Nanobody substitutions against a putative pterin-4-alpha-carbinolamine dehydratase

The surface this nanobody covers is mostly helical, with glutamates and lysines set around a small nonpolar patch and a loop alongside. It belongs to the target, a putative pterin-4-alpha-carbinolamine dehydratase.

Target sequence: MMSLTEKKCVPCEGGVPTIQGQEIENYTCQLKSKWTVVEEKLLRREFTFPDFVTALAFVNKVGAIAEEEGHHPDLHLSYGKVVVELWTHAIQGLSENDFIVAAKIDALGF

Starting nanobody: QVQLVESGGGLVQAGGSLRLSCAASGLTISDYSMAWFRRAPGKEREFVAAISAYTGRIYYADSVKGRFTISRDHAKNTVSLQMNSLRPEDTAVYYCAAALALSPLDGRIRLYGVYWGQGTRVTVSA

Folding the sequences together gives this model.
């Protein structure tokens, strides 16, 4: 039984079914409660910081995880705030990769 | 004023062992993917080993798998390369690198936002 943080993202080809319904809850129970599932299509979480430099440092850490996994979130950086959105473009919805990256972001401890 | 200082190089006979060390200052190695590259005479710098920042995943070039071991010591802020069963073709200058990101996606290890050390020479005699 492998936790999400122990898994590695794999390329997701188009035409594969999105994760929906009860399966979403099977994944989100493994994440921090501040992740929001939007229309069963993406994960979103807002992170707040005391200043721009600390927010930027967080963005760089997320970027390093994403690049190694080959699965990249949308990142919205502003002063003291980062919004992270995870979804899989090839299937226009959620894949296991989205939850894997979310869990690894949670493990950064913010 | 980031510095990476390699040590532990030298002359060794084939079949022998060396342990390279890279002491970092001006950065905290837990925030970086740490790597070793080497450059043999007349050749381009090539990847040897890496350990990724936040995931801790370890990568080796095929030519060194089973013989070399990368490790890091967070307390000493150092990264090491244990090199066993050395061969003449391992002769090279070995460079420590600290990178903001590491990408394995193109079938090889690419580093981004990289600081390089000055290198330490390893010579393996027949």
């Amino acid at each position: 039984m492998m936790s999400l943080t122990e898994k590695k993202c794999v390329p997701c080809e188009g035409g594969v079914p999105t994760i929906q319904g009860q399966e979403i809850e099977n994944y989100t129970c493994q994440l921090k409660s501040k992740w929001t599932v939007v229309e069963e299509k993406l994960l979103r979480r807002e992170f707040t910081f005391p200043d721009f430099v600390t927010a930027l440092a967080f963005v760089n850490k997320v970027g390093a995880i994403a690049e190694e996994e080959g699965h990249h979130p949308d990142l919205h950086l502003s002063y003291g705030k980062v919004v992270v959105e995870l979804w899989t473009h090839a299937i226009q919805g959620l894949s296991e990769n989205d939850f894997i990256v979310a869990a690894k972001i949670d493990a950064l401890g913010f | 004023q980031v510095q990476l200082v390699e040590s532990g190089g030298g002359l060794v006979q084939a079949g022998g062992s060396l342990r390279l060390s890279c002491a970092a200052s001006g950065l905290t190695i837990s925030d970086y993917s740490m790597a070793w590259f080497r450059r043999a005479p007349g050749k381009e710098r090539e990847f040897v080993a890496a350990i990724s920042a936040y995931t801790g995943r370890i990568y080796y070039a095929d030519s060194v798998k089973g013989r070399f071991t990368i490790s890091r010591d967070h307390a000493k802020n150092t990264v090491s390369l244990q090199m066993n069963s050395l061969r003449p073709e391992d002769t090279a200058v070995y460079y420590c690198a600290a990178a903001l990101a590491l990408s394995p996606l193109d079938g090889r290890i690419r580093l981004y936002g990289v600081y390089w050390g000055q290198g330490t020479r390893v010579t393996v005699s027949a």

Every structure and effect on binding here is a computed estimate, presumably reasonable but never measured. Numbering runs sequentially along each chain and follows no antibody scheme. All substitutions are in the binder, and each mutant is built on and compared with the baseline, the best design so far.

1. What happens in CDR3 with leucine 102 to asparagine, serine 103 to histidine and tyrosine 112 to histidine? Ser103 hydrogen-bonds to target Glu67, which the other two only graze; Leu102 also brushes target Glu68. The mutant is a far poorer predicted binder. It has no reliable placement on the target, and no single substitution can be blamed.

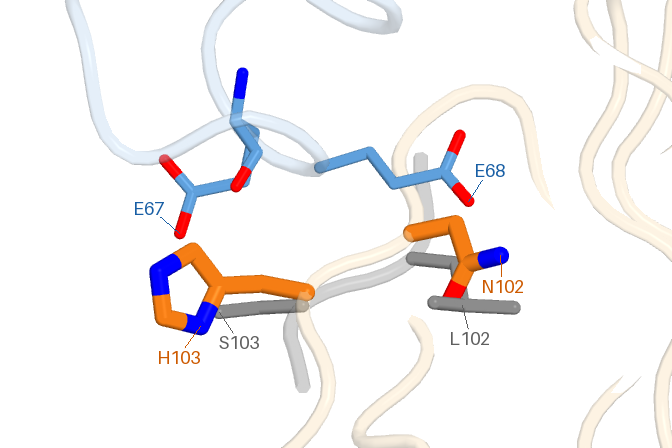
Serine 103 to histidine and leucine 102 to asparagine are overlaid on the baseline pose, with old side chains gray, new ones orange, and target Glu67 and Glu68 blue. Throughout, dashed lines are the polar contacts of just the one model drawn; the discussion ignores those that don't recur across predictions.

2. How does tyrosine 54 to glutamate fare, given that this CDR2 ring rests against target Lys61, Ala64, Ile65 and Leu108? It is expected to reduce affinity. Glu54 reaches only Ala64 and Ile65, suggesting that a smaller, charged side chain covers this largely nonpolar patch less well.

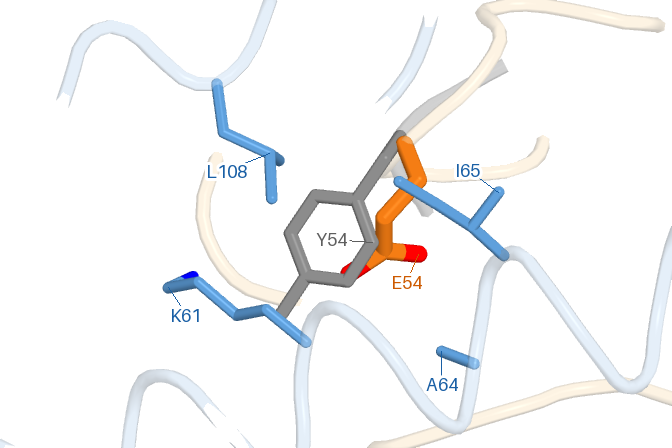
Tyrosine 54 to glutamate is shown with target Lys61, Ala64, Ile65 and Leu108.

3. What about tyrosine 54 to tryptophan with arginine 57 to glutamine? Tyr54 covers that patch, while Arg57, also in CDR2, touches target Lys8 and sits near the like charges of both Lys8 and target Lys104. The pair is predicted to weaken binding greatly. No dependable complex emerges; tryptophan may be too bulky, but its effect is not isolated.

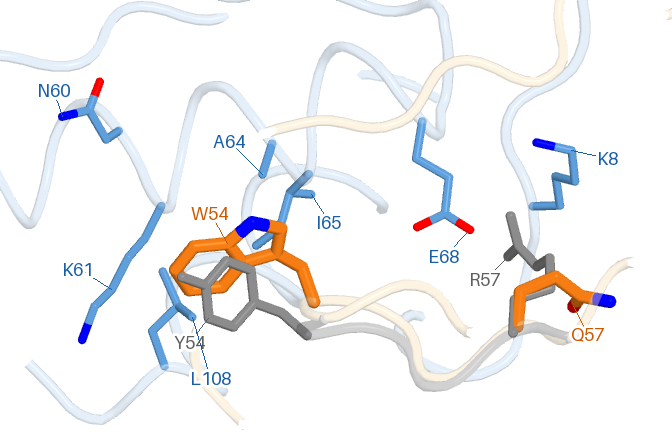
Tyrosine 54 to tryptophan and arginine 57 to glutamine are overlaid on the baseline pose by target Lys8, Lys61 and Ile65.

4. What comes of alanine 101 to phenylalanine, where the CDR3 alanine touches target Ala64? The substitution is computed to be favorable and enters the baseline. Phe101 meets both Gly63 and Ala64 of the target, whose small size probably leaves room for a ring to lie against the helix.

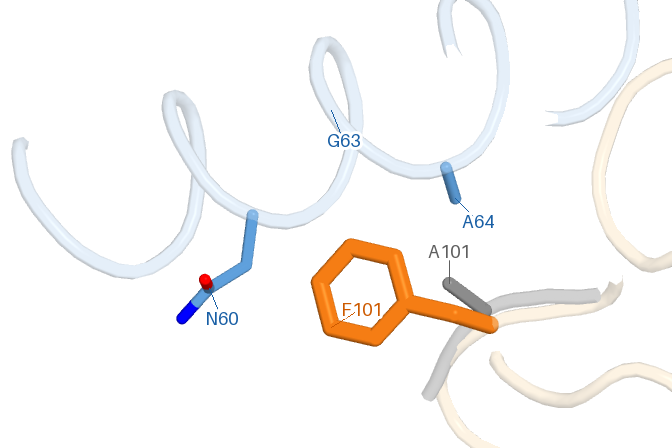
Alanine 101 to phenylalanine is shown with target Asn60, Gly63 and Ala64.

5. How do serine 103 to threonine and tyrosine 112 to arginine affect CDR3? Ser103 hydrogen-bonds to target Glu67, and Tyr112 has no persistent target contact. The modelled interface improves, and both are carried forward. Thr103 only grazes Glu67 and Arg112 finds no steady partner, while binder Phe101 gains contact with Glu67 and binder Leu105 leaves target Gly70. These contacts do not clearly explain the gain.

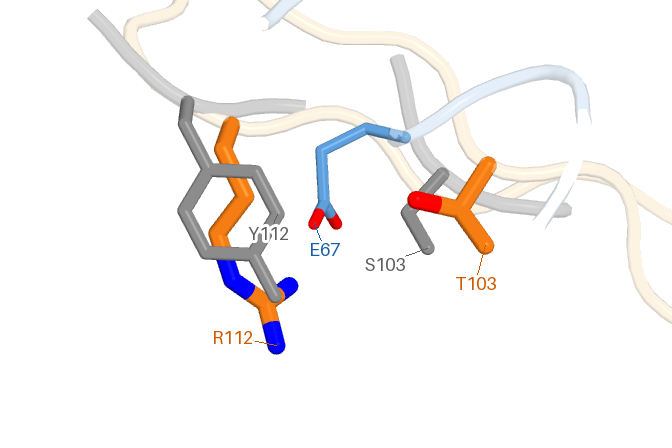
Serine 103 to threonine and tyrosine 112 to arginine appear with target Glu67.

6. What follows from serine 52 to asparagine in CDR2 and leucine 102 to histidine in CDR3? Both original residues hydrogen-bond to target Glu68, Leu102 backbone to backbone. Affinity is expected to fall sharply. The mutant cannot be placed with confidence, perhaps because one or both new side chains disturb the fit around Glu68.

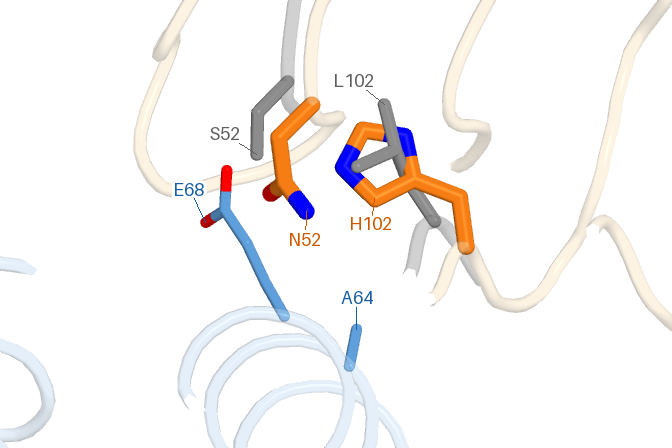
Serine 52 to asparagine and leucine 102 to histidine appear with target Ala64 and Glu68.

7. What does threonine 55 to asparagine do, when this CDR2 threonine lies against target Glu68 and hydrogen-bonds to it? The modelled interface deteriorates badly. Asn55 scarcely reaches Glu68. Binder Tyr54 trades target Lys61 and Leu108 for Glu68 and Glu69, and binder Phe101 loses target Glu67. Threonine therefore seems both to hold Glu68 and to position the neighboring ring.

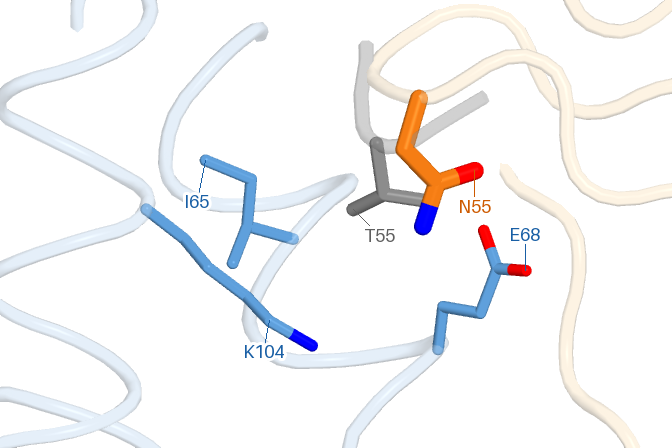
Threonine 55 to asparagine is shown with target Ile65, Glu68 and Lys104.

8. And serine 52 to threonine with leucine 102 to isoleucine, replacing two hydrogen-bond partners of target Glu68? This mutant is a poorer predicted binder. Ile102 keeps the backbone bond, while Thr52 touches Glu68 without bonding. Both new side chains branch close to the backbone, which may hinder the fit, but their effects cannot be separated.

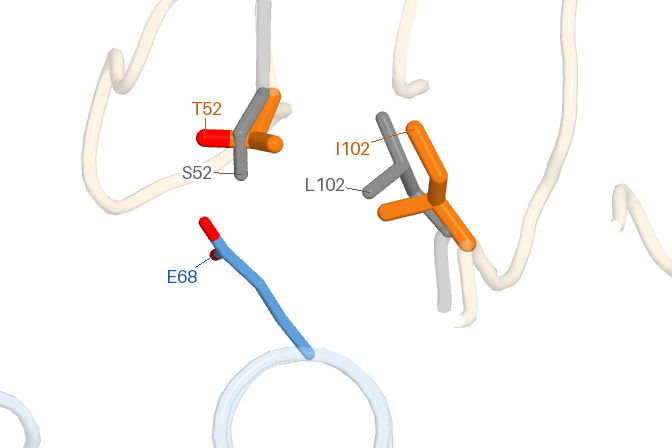
Leucine 102 to isoleucine and serine 52 to threonine appear with target Glu68.

9. What results from tyrosine 54 to histidine with threonine 55 to aspartate? Tyr54 covers the nonpolar patch, and Thr55 bonds to target Glu68. The combination is computed to be strongly unfavorable. His54 bonds to Glu68 but keeps only Ile65 of the target patch. Asp55 forms a salt bridge with target Lys104, yet sits near target Glu68 and Glu69. Repulsion and lost coverage plausibly outweigh the new bonds.

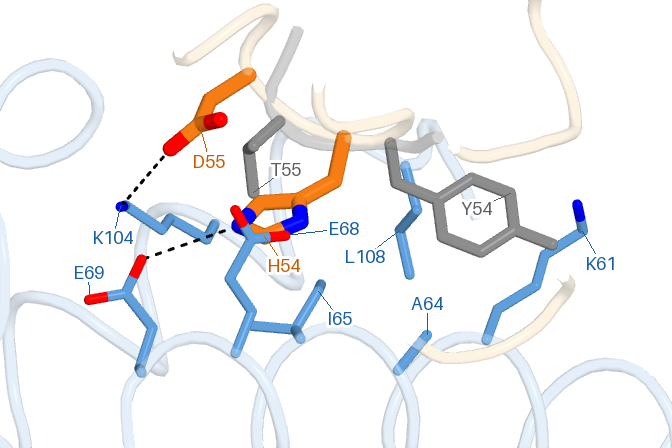
Tyrosine 54 to histidine and threonine 55 to aspartate appear with target Ile65, Glu68, Glu69 and Lys104.

10. How do tyrosine 54 to asparagine and phenylalanine 101 to valine fare together? Tyr54 spans its patch, and Phe101 touches target Gly63, Ala64 and Glu67. Binding is predicted to weaken severely. No trustworthy arrangement is found, possibly because removing both rings leaves too little surface against the helix.

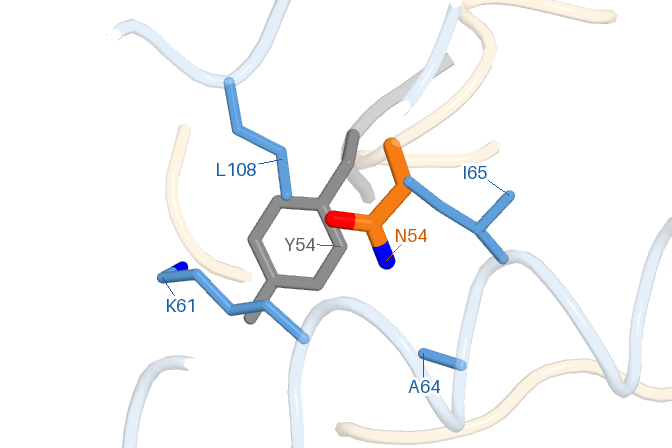
Tyrosine 54 to asparagine is shown with target Lys61, Ala64, Ile65 and Leu108.

11. What about serine 52 to alanine, arginine 57 to tyrosine and, in CDR3, proline 104 to arginine? Ser52 bonds to target Glu68, Pro104 rests against it, and Arg57 touches target Lys8. The trio is expected to enhance affinity and joins the baseline. Ala52 still touches Glu68. Tyr57 lies against target Lys8 and hydrogen-bonds to target Glu69, Lys104 and the Lys7 backbone. Binder Arg104, though near the positive Lys8, forms a salt bridge with Glu69 and bonds to the target backbone at Cys9, Glu67 and Glu69. Elsewhere in the binder, Asp31 gains a salt bridge with target Lys61, and Ala53 and Tyr54 gain backbone bonds to Glu68, while Tyr59 loses its Glu68 bond and Phe101 its Glu67 contact. The wider polar network probably helps, though no substitution can take sole credit.

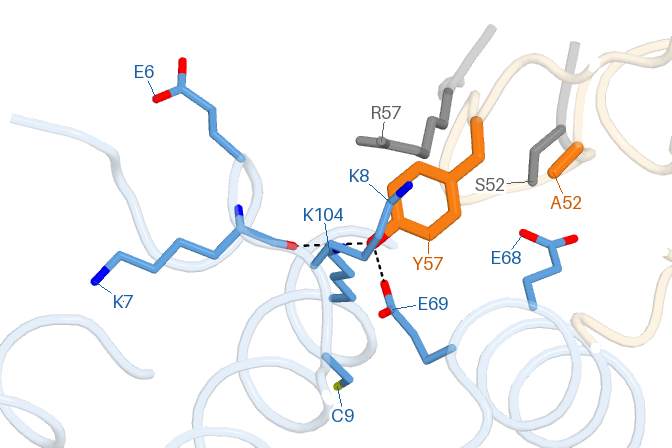
Arginine 57 to tyrosine and serine 52 to alanine appear with target Lys7, Lys8, Glu68, Glu69 and Lys104.

12. What happens with alanine 52 to asparagine and tyrosine 54 to isoleucine? Both original residues touch target Glu68, and Tyr54 still spans the patch. The result is a much poorer predicted binder, with no credible docked position. Crowding at 52, loss of the ring at 54, or both could be responsible.

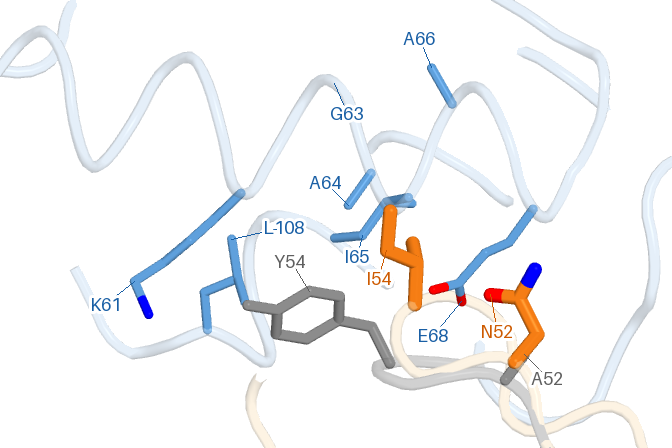
Tyrosine 54 to isoleucine and alanine 52 to asparagine are overlaid on the baseline pose by target Ala64, Ile65 and Glu68.

13. What does tyrosine 54 to lysine do alone, replacing the ring that touches the patch and target Glu68? It is expected to reduce affinity greatly. No reliable complex is available to inspect, but a flexible, charged chain is presumably a poor stand-in for a flat ring, even with glutamates nearby.

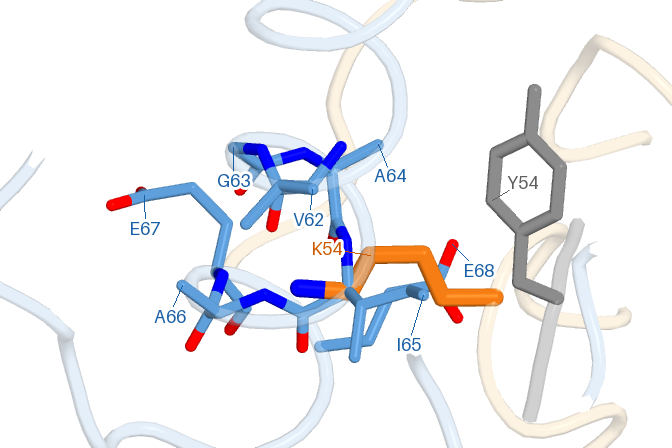
Tyrosine 54 to lysine is overlaid on the baseline pose by target Ala64, Ile65 and Glu68.

14. How about alanine 52 to lysine with phenylalanine 101 to methionine? Ala52 sits against target Glu68, and Phe101 against target Gly63 and Ala64. This pair is computed to be highly unfavorable, and the binder's placement becomes uncertain. Lysine could complement Glu68 in charge but may not fit, and losing the ring may also matter.

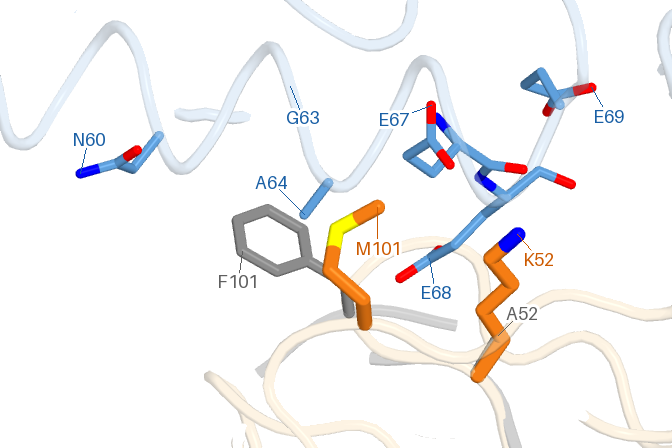
Phenylalanine 101 to methionine and alanine 52 to lysine are overlaid on the baseline pose by target Gly63, Ala64 and Glu68.

15. What comes of tyrosine 54 to asparagine by itself, when Tyr54 covers the patch and makes a backbone bond to target Glu68? The modelled interface deteriorates sharply. Asn54 keeps that bond and adds another to Glu68, but leaves the patch, and binder Asp31 loses its salt bridge with target Lys61. An extra hydrogen bond apparently cannot replace the ring's coverage.

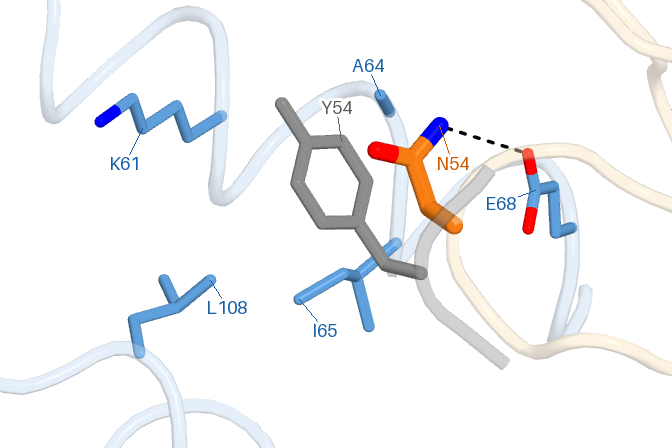
Tyrosine 54 to asparagine appears with target Lys61, Ala64, Ile65, Glu68 and Leu108.

16. What follows from leucine 102 to arginine, where the leucine bonds to target Glu68 backbone to backbone? The substitution is predicted to weaken binding drastically, leaving no convincing pose. The backbone contact does not explain this; the leucine side chain may help shape CDR3.

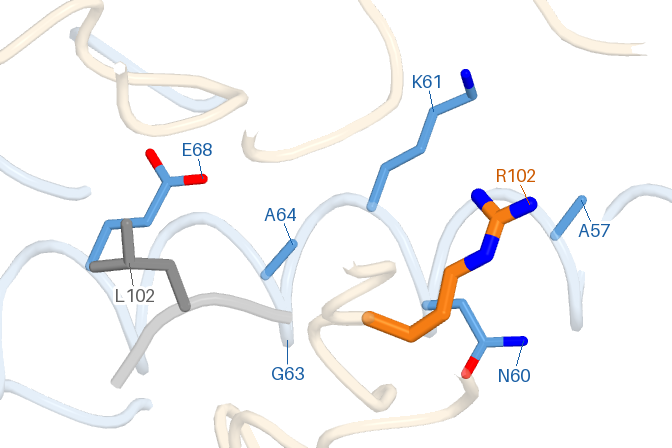
Leucine 102 to arginine is overlaid on the baseline pose by target Lys61, Ala64 and Glu68.

17. How does alanine 53 to leucine fare, at a CDR2 position with a backbone bond to target Glu68? The mutant is a far poorer predicted binder. That bond survives, but the salt bridges from binder Asp31 to target Lys61 and from binder Arg104 to target Glu69 disappear. The added bulk may shift how the loops sit.

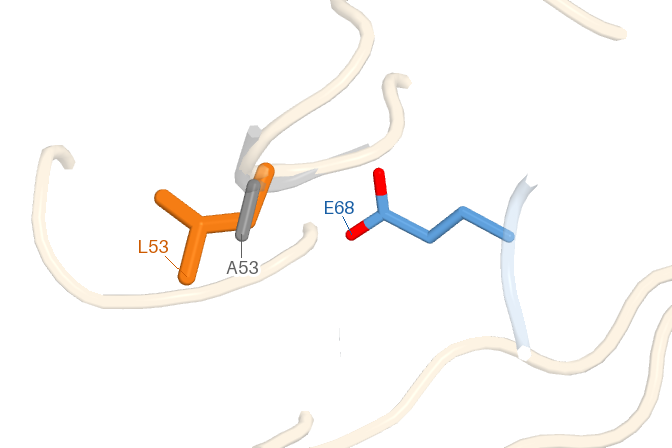
Alanine 53 to leucine is shown with target Glu68.

The best design overall is mutant 11, a far better predicted binder than the start, with a confidently modelled interface. It carries serine 52 to alanine, arginine 57 to tyrosine, alanine 101 to phenylalanine, serine 103 to threonine, proline 104 to arginine and tyrosine 112 to arginine.

Final nanobody: QVQLVESGGGLVQAGGSLRLSCAASGLTISDYSMAWFRRAPGKEREFVAAIAAYTGYIYYADSVKGRFTISRDHAKNTVSLQMNSLRPEDTAVYYCAAALFLTRLDGRIRLRGVYWGQGTRVTVSA

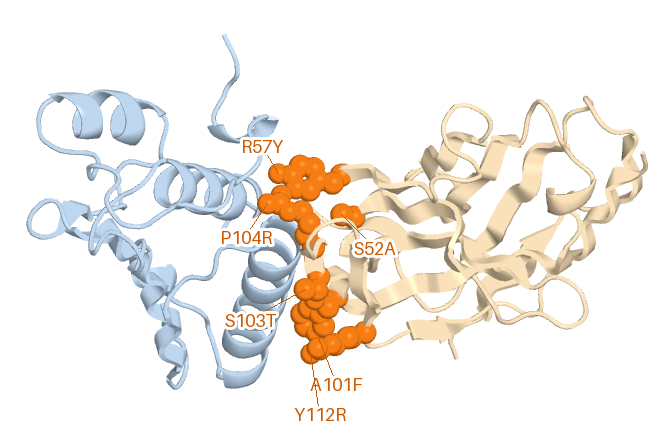
The final complex has the target pale blue and the binder pale orange, with side chains that differ from the start as orange spheres.

The predictions favor a binder that surrounds target Glu68 with hydrogen bonds, through the Thr55 side chain and backbone bonds at binder positions 53, 54, 55 and 102. They also favor two binder rings against the helical surface: Tyr54 across target Lys61, Ala64, Ile65 and Leu108, and Phe101 over target Gly63 and Ala64.

Around that core, they favor complementary polar groups. Binder Tyr57 and Arg104 engage target Glu69 and the loop around Lys8, Asp31 in CDR1 pairs with target Lys61, and binder Thr103 bonds to target Glu67 in the final model. The substitutions kept at 52, 57, 103, 104 and 112 are supported only in combination.

The predictions argue against replacing binder Tyr54, and against leucine at 53, asparagine at 55 or arginine at 102. Less directly, they favor keeping binder position 52 small, retaining Leu102, and holding negative charge away from target Glu68 and Glu69.